Designing a minibinder against a calycin-like protein

Proline and methionine side chains offer a binder plenty of nonpolar surface but little to hydrogen-bond with. The chemical problem at this site, on a calycin-like domain-containing protein from Bacteroides heparinolyticus, was to fit two loops rich in these residues while accommodating their backbone and the polar groups nearby. All structures and outcomes here were predicted by a structural model and remain unverified by experiment.

Target sequence: MIPAAKSIAGSYKGDIKCVVGKSESTFENIAFSLAAPNDATVDITVGTFGNPPMAVPAFTVKGVKVTGTDGAYALPATEFSGTTDAGKKYSGTLQGTFAQEKLIVQIKLQYGAMPMPLICTFTGMKQK

Starting binder, 64 residues: QKKFDFDLFLYPYKKGDYYYLKIIIKRKNKGKIEMKITVEFTSKDDMIELKNELIDETDRLKNQ

This is the structural model for those sequences.
């Protein structure tokens, strides 16, 4: 039996749909990278998405729990915060599911001076 | 020289009790709109803060 975190670790490519208030945008070919430093959690690196100067630079959410067995896994909500290299503060929650090599991640992101959260959904496939 | 290939248009305005920032991002070489969003604020200072953040980021990208 391969541990849950190790089972989903890897690189992913897909689309991220972002809702900001009443506006919706989709960004294609976004990279998510999942590293499994132990059997129970992954660190998720969210690749840069969006259009400059409103792009969100890459950031990492550490300690995301992975539950489930036999190819069907859940990522219960994990709260996160940080500061980008340019000094922008961010925070939010991340949760998701994995099945059949497809990762779906929902992120509620407070970013910089935006007055409302970015509600983002990543849908991507595990890369070989 | 990297990725400075856009034009940024910022239109602050007030309507009723709210402040707005209309944000338009166009690709320089094609003139196509890459993003068009209007953000609502209850505070003029919060609206100006986002406006300045976008200007500062644009300047940072120009100087890379």
């Amino acid at each position: 039996m391969i541990p849950a975190a190790k089972s989903i670790a890897g690189s992913y490519k897909g689309d991220i749909k972002c809702v900001v208030g009443k506006s919706e945008s989709t960004f294609e070919n976004i990279a998510f990278s999942l590293a499994a430093p132990n059997d129970a959690t992954v660190d998720i690196t969210v690749g840069t998405f969006g259009n400059p100067p409103m792009a969100v630079p890459a950031f990492t959410v550490k300690g995301v729990k992975v539950t489930g067995t036999d190819g069907a896994y859940a990522l219960p909500a994990t709260e996160f915060s940080g500061t980008t290299d340019a000094g922008k503060k961010y925070s939010g929650t991340l949760q998701g599911t994995f099945a059949q090599e497809k990762l779906i991640v929902q992120i509620k992101l407070q970013y910089g001076a935006m007055p409302m959260p970015l509600i983002c959904t990543f849908t991507g496939m595990k890369q070989k | 020289q990297k990725k400075f290939d856009f034009d940024l248009f910022l239109y602050p305005y007030k309507k009723g009790d709210y402040y707005y920032l209309k944000i338009i991002i166009k690709r320089k070489n094609k003139g196509k709109i890459e993003m068009k969003i209007t953000v609502e604020f209850t505070s003029k200072d919060d609206m100006i803060e986002l406006k300045n953040e976008l200007i500062d980021e644009t300047d940072r990208l120009k100087n890379q």

Three strands and a helix of the binder met the two target loops, N51 to M54 and G112 to M116. Each mutant was made from, and compared with, the parent sequence, meaning the best design up to that point.

1. The binder was changed by E34L, V39L and S43T, and predicted binding improved. On the third strand, binder V39 had rested against target P115 and M116, whereas the longer leucine met M114 and P115. E34L gave up a backbone hydrogen bond to target N51, and binder loop position 43 made no lasting contact either way. A better nonpolar fit at 39 was plausible, but no swap was tested alone. All three were carried forward.

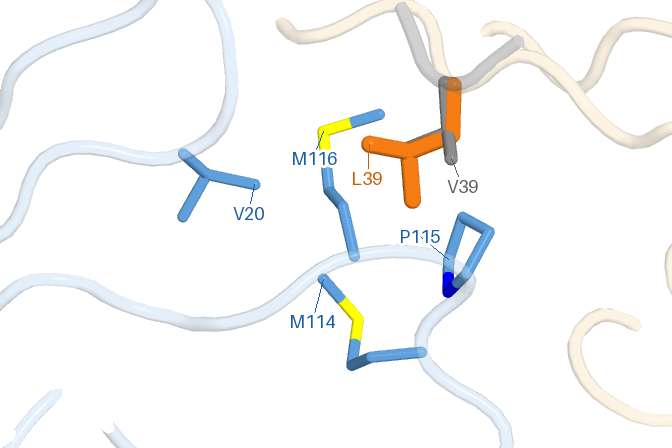
V39L beside target V20, M114, P115 and M116, with the old side chain gray, the new one orange and target residues blue. Dashes in these pictures mark polar contacts in a single prediction; the text follows the consensus of the predictions, so the two can differ.

2. Against this target, L8K, L39I and F41Y were computed to be highly unfavorable. In the parent sequence, first-strand L8 had covered target P53, while L39 and F41 shared target P115. The mutant could not be placed reliably, so a penalty for putting charge against proline remained conjecture.

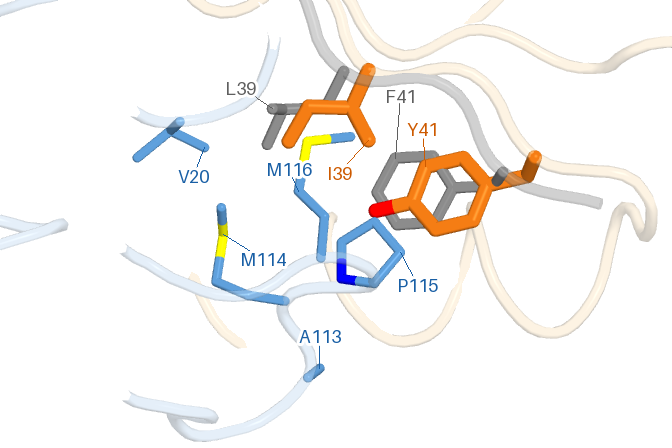
L39I and F41Y with target V20 and A113 to M116.

3. In the model, L34V, L39F and L50A appeared to compromise binding severely. Binder L34 had only grazed target N51, but L39 and the helix residue L50 had both touched target M114. Enlarging one leucine and shortening the other may have spoiled that fit, although no dependable bound structure emerged.

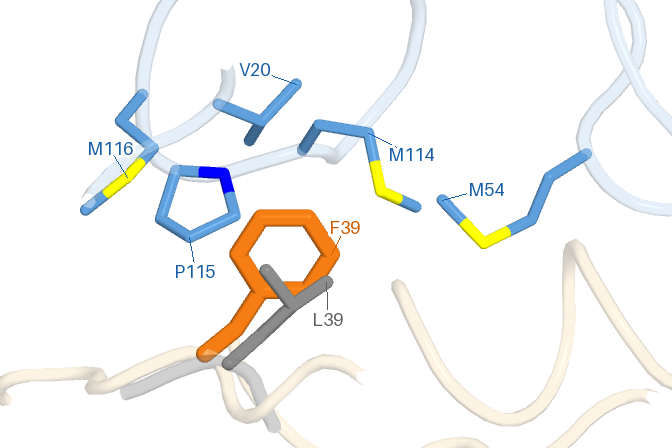
L39F among target V20, M54, M114, P115 and M116.

4. The swaps M35L, E53K and L54Y brought a large predicted impairment. Binder M35 and L54 had contacted target M54, and binder E53 had lain against target K88, where a lysine might be repelled. The mutant's placement was too uncertain to check that idea.

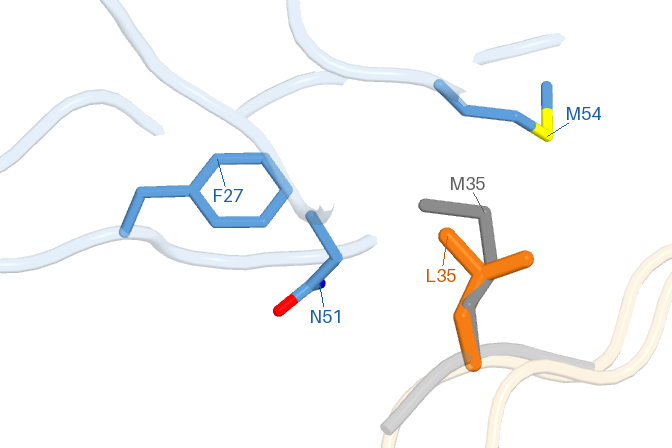
M35L, laid onto the parent's pose, near target F27, N51 and M54.

5. I25Q alone was modelled as strongly unfavorable. From the second strand, the isoleucine had touched target N51, P53 and M54. Glutamine traded that packing for a hydrogen bond to the backbone of target P52, and binder F6 lost contact with that proline. The bond was apparently poor compensation for the nonpolar cover.

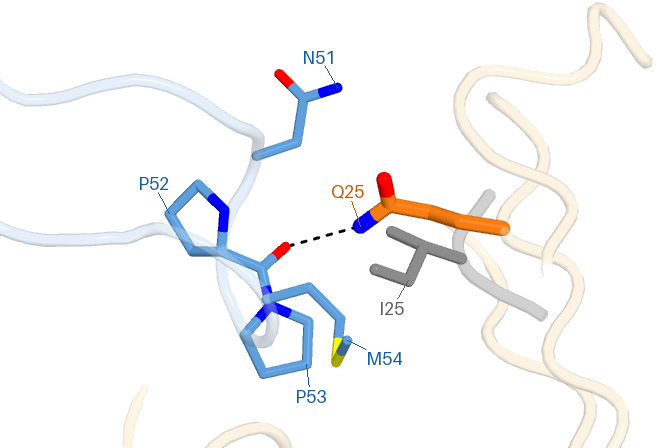
I25Q against target N51, P52, P53 and M54.

6. By prediction, F41Y appeared to weaken binding. The ring, on the third strand, stayed against target P115, and its new hydroxyl bonded to the backbone of target A113. A hydroxyl must shed water to enter an interface, and here that may have cost more than the bond returned.

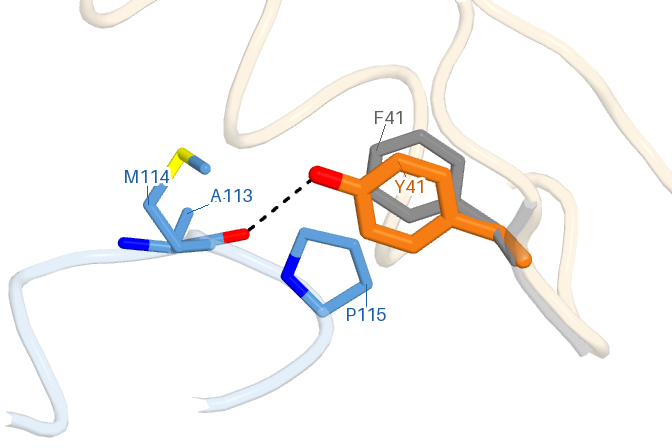
F41Y beside target A113, M114 and P115.

7. The binder received L39W, and computed binding fell sharply. Tryptophan kept target M114 and P115 and also reached V20 and M54, while new polar contacts formed elsewhere. However, binder I37 lost target V20, and binder L50 lost target M114. The bulky ring probably gained its contacts by crowding its neighbors.

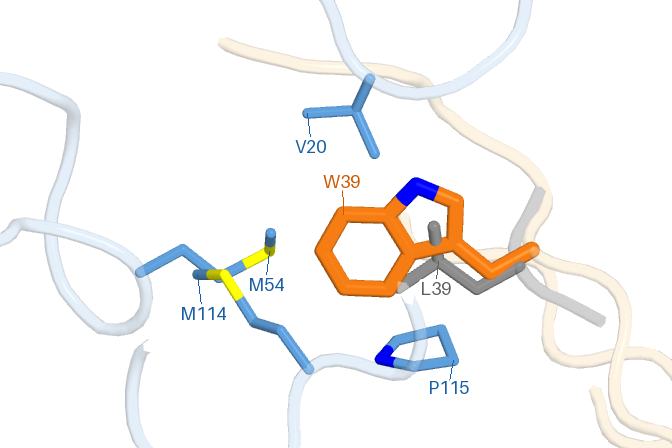
L39W among target V20, M54, M114 and P115.

8. M35Q was predicted to be favorable. The third-strand methionine had leaned on target M54, whereas glutamine hydrogen-bonded to target N51, a natural partner for an amide. Binder I37 now reached target M54, binder E53 regained target G112, and binder E57 formed a salt bridge with target K88. The swap seemingly added a polar bond without leaving the target methionine uncovered, and it joined the parent sequence.

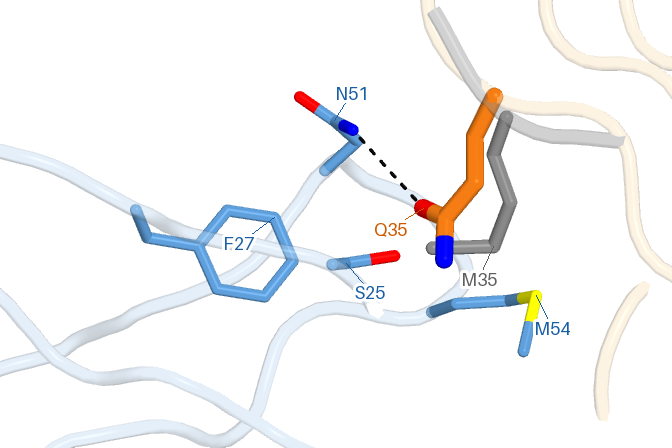
M35Q with target S25, F27, N51 and M54.

9. In the calculation, E40L, E53D and E57D appeared to damage binding badly. On the helix, binder E53 had fitted against target K88, G112 and A113 and bonded to the A113 backbone; aspartate, one carbon shorter, only brushed A113. Binder D57 kept the salt bridge to target K88 but lost target P53, and position 40 stayed marginal. Since the helix kept its charge, lost reach was a likely explanation.

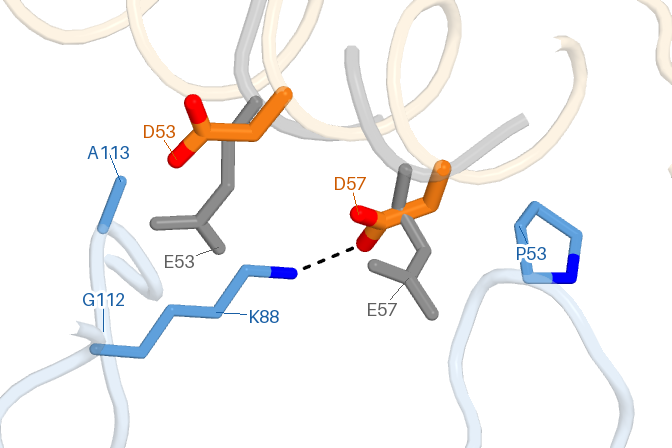
E53D and E57D facing target P53, K88, G112 and A113.

10. The binder was altered by F4Y, T42K and E49D, and the expected result was enhanced binding. Its loop positions 4 and 42 had no persistent target contact before or after, and shortening helix residue 49 loosened its contact with target A113. These contacts did not explain the gain. All three swaps were kept.

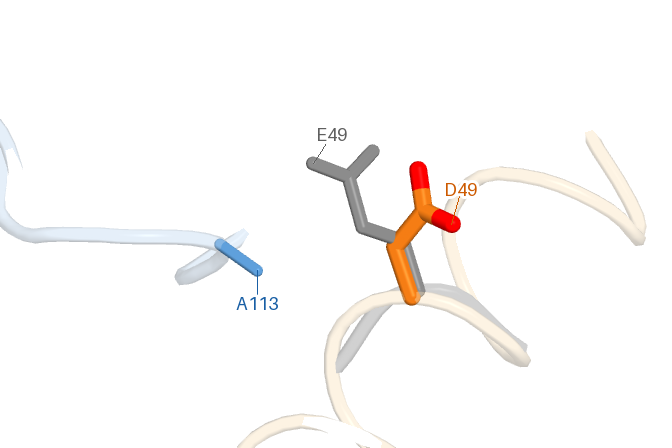
E49D next to target A113.

11. Together, F6H, F41R and L61Y were very unfavorable in the model. First-strand F6 had spanned target P52 and P53; histidine held only P52, bonding to its backbone. Binder R41 still touched target P115, and Y61 on the helix reached target P52 and P53. Replacing two phenylalanines with polar groups may have outweighed the added contacts.

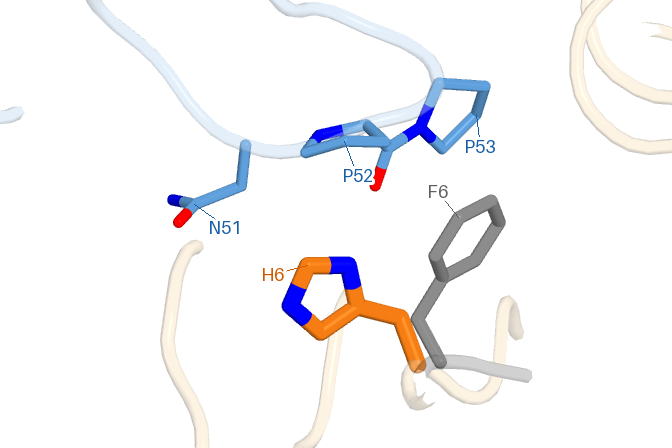
F6H beside target N51, P52 and P53.

12. As computed, Q35E, L50A and E53W appeared to undermine binding greatly. Binder E35 kept a bond to target N51 and added one to target S25. Binder A50 traded target A113 and M114 for P115, while W53 lost target K88 and the bond to the A113 backbone. Binder I23 and I25 both left target M54, suggesting that the whole interface had shifted.

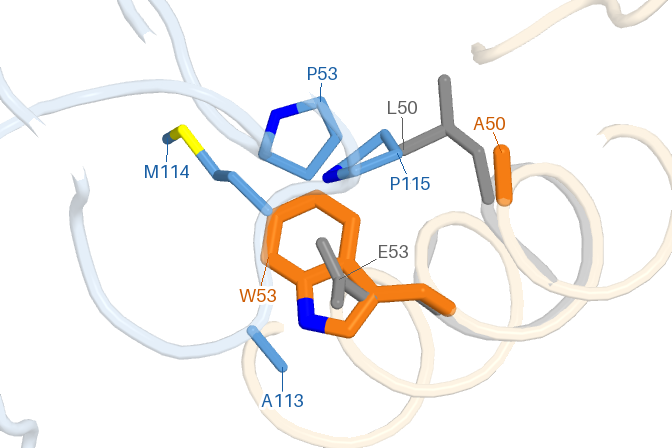
E53W and L50A near target P53, A113, M114 and P115, with the old binder laid onto the new pose.

13. The swap I37M had essentially no net effect on predicted binding. Methionine touched target V20, S23 and M54 from the third strand, just as isoleucine had, so either nonpolar shape seemed to serve. The parent sequence kept I37.

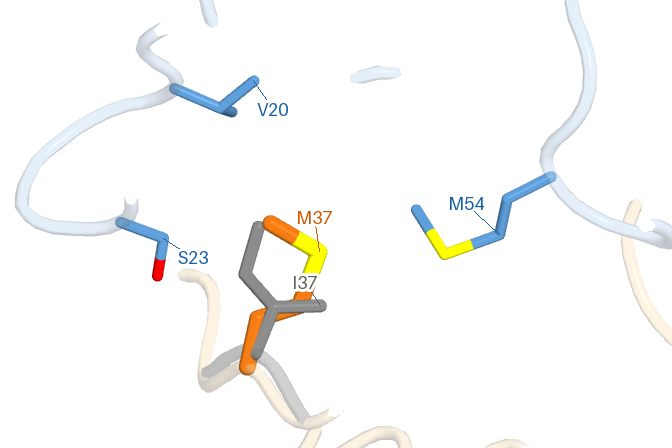
I37M among target V20, S23 and M54.

14. I25K was computed to be markedly unfavorable. Like glutamine, lysine abandoned the packing against target N51, P53 and M54 for a bond to the P52 backbone. Binder L34 and Q35 also lost their bonds to target N51. Two different polar replacements thus pointed to a need for nonpolar packing here.

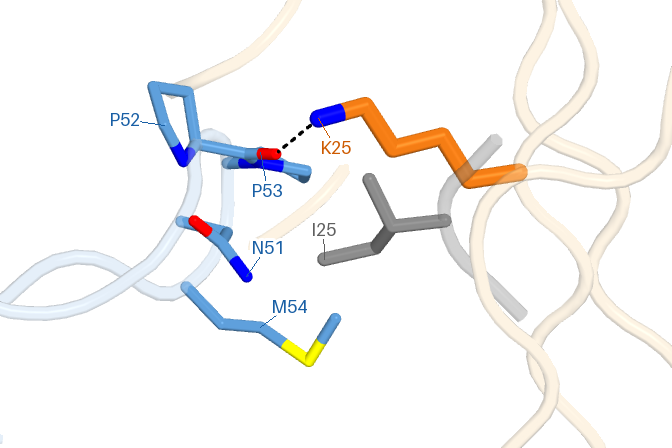
I25K against target N51, P52, P53 and M54.

15. According to the model, L34K appeared roughly neutral. In this parent sequence, L34 again made a backbone hydrogen bond with target N51, whereas lysine simply rested against that residue. The side chain probably mattered little, and leucine stayed.

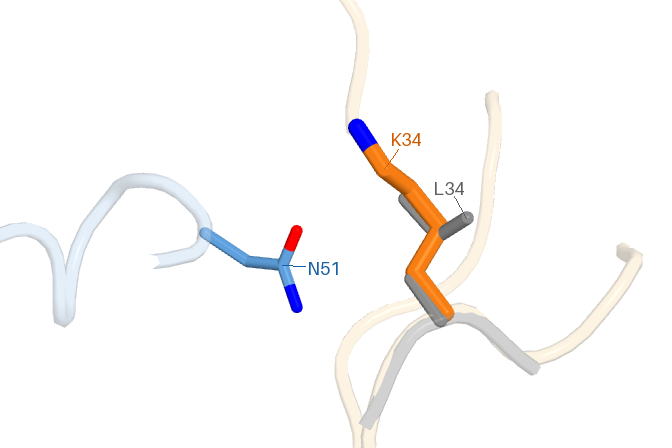
L34K next to target N51.

16. The binder was changed by I23A, F41Y and L54Y, and a large loss of predicted binding followed. Second-strand A23 still touched target M54, Y41 kept target P115, and helix residue Y54 kept target P53 and M54. However, binder E53 lost its bond to target A113, and binder L34 its bond to target N51. The altered sizes may have unsettled the fit, and F41Y had already been unfavorable alone.

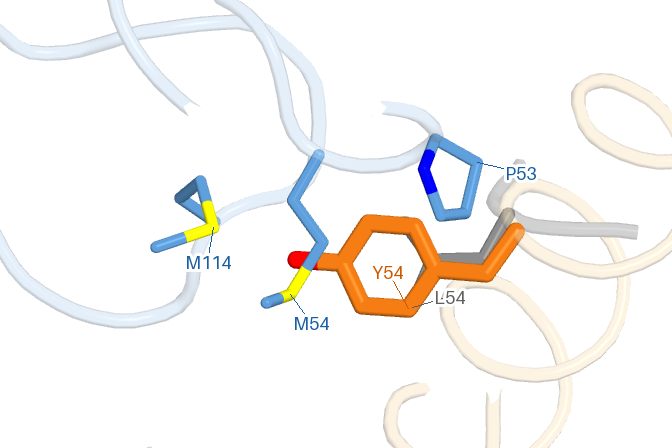
L54Y with target P53, M54 and M114.

The best design was mutant 10, carrying F4Y, E34L, M35Q, V39L, T42K, S43T and E49D. It was predicted to bind far better than the starting binder, through a confidently modelled interface.

Final sequence: QKKYDFDLFLYPYKKGDYYYLKIIIKRKNKGKILQKITLEFKTKDDMIDLKNELIDETDRLKNQ

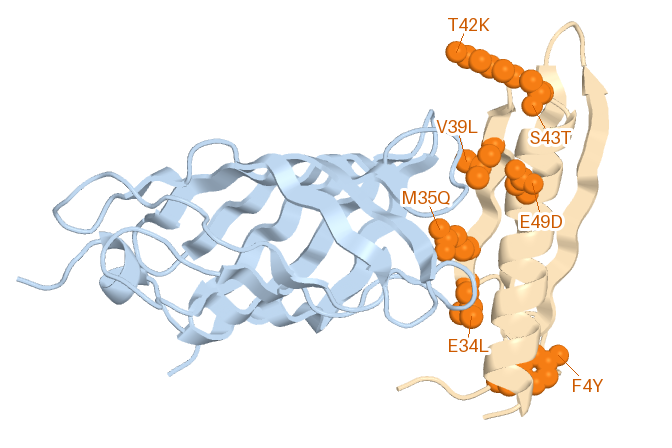
The final complex, with the target pale blue, the binder pale orange and side chains that differ from the start as orange spheres.

The predictions favored close nonpolar cover for both target loops. Binder F6, L8, I23, I25, I37 and L54 surrounded target P52 to M54, while binder L39, F41 and L50 covered target A113 to P115. Single swaps supported isoleucine at 25, leucine over tryptophan at 39 and phenylalanine over tyrosine at 41, with latitude at 34 and 37. Evidence for the other positions came only from combined swaps.

Polar residues were favored where they met a partner and left that cover intact: glutamine at binder 35 for target N51 and, less certainly, full-length glutamates at 53 and 57 for the target A113 backbone and K88. The predictions argued against shortening those glutamates together, crowding the interface with larger rings, and trading packing on the target's prolines for a hydrogen bond.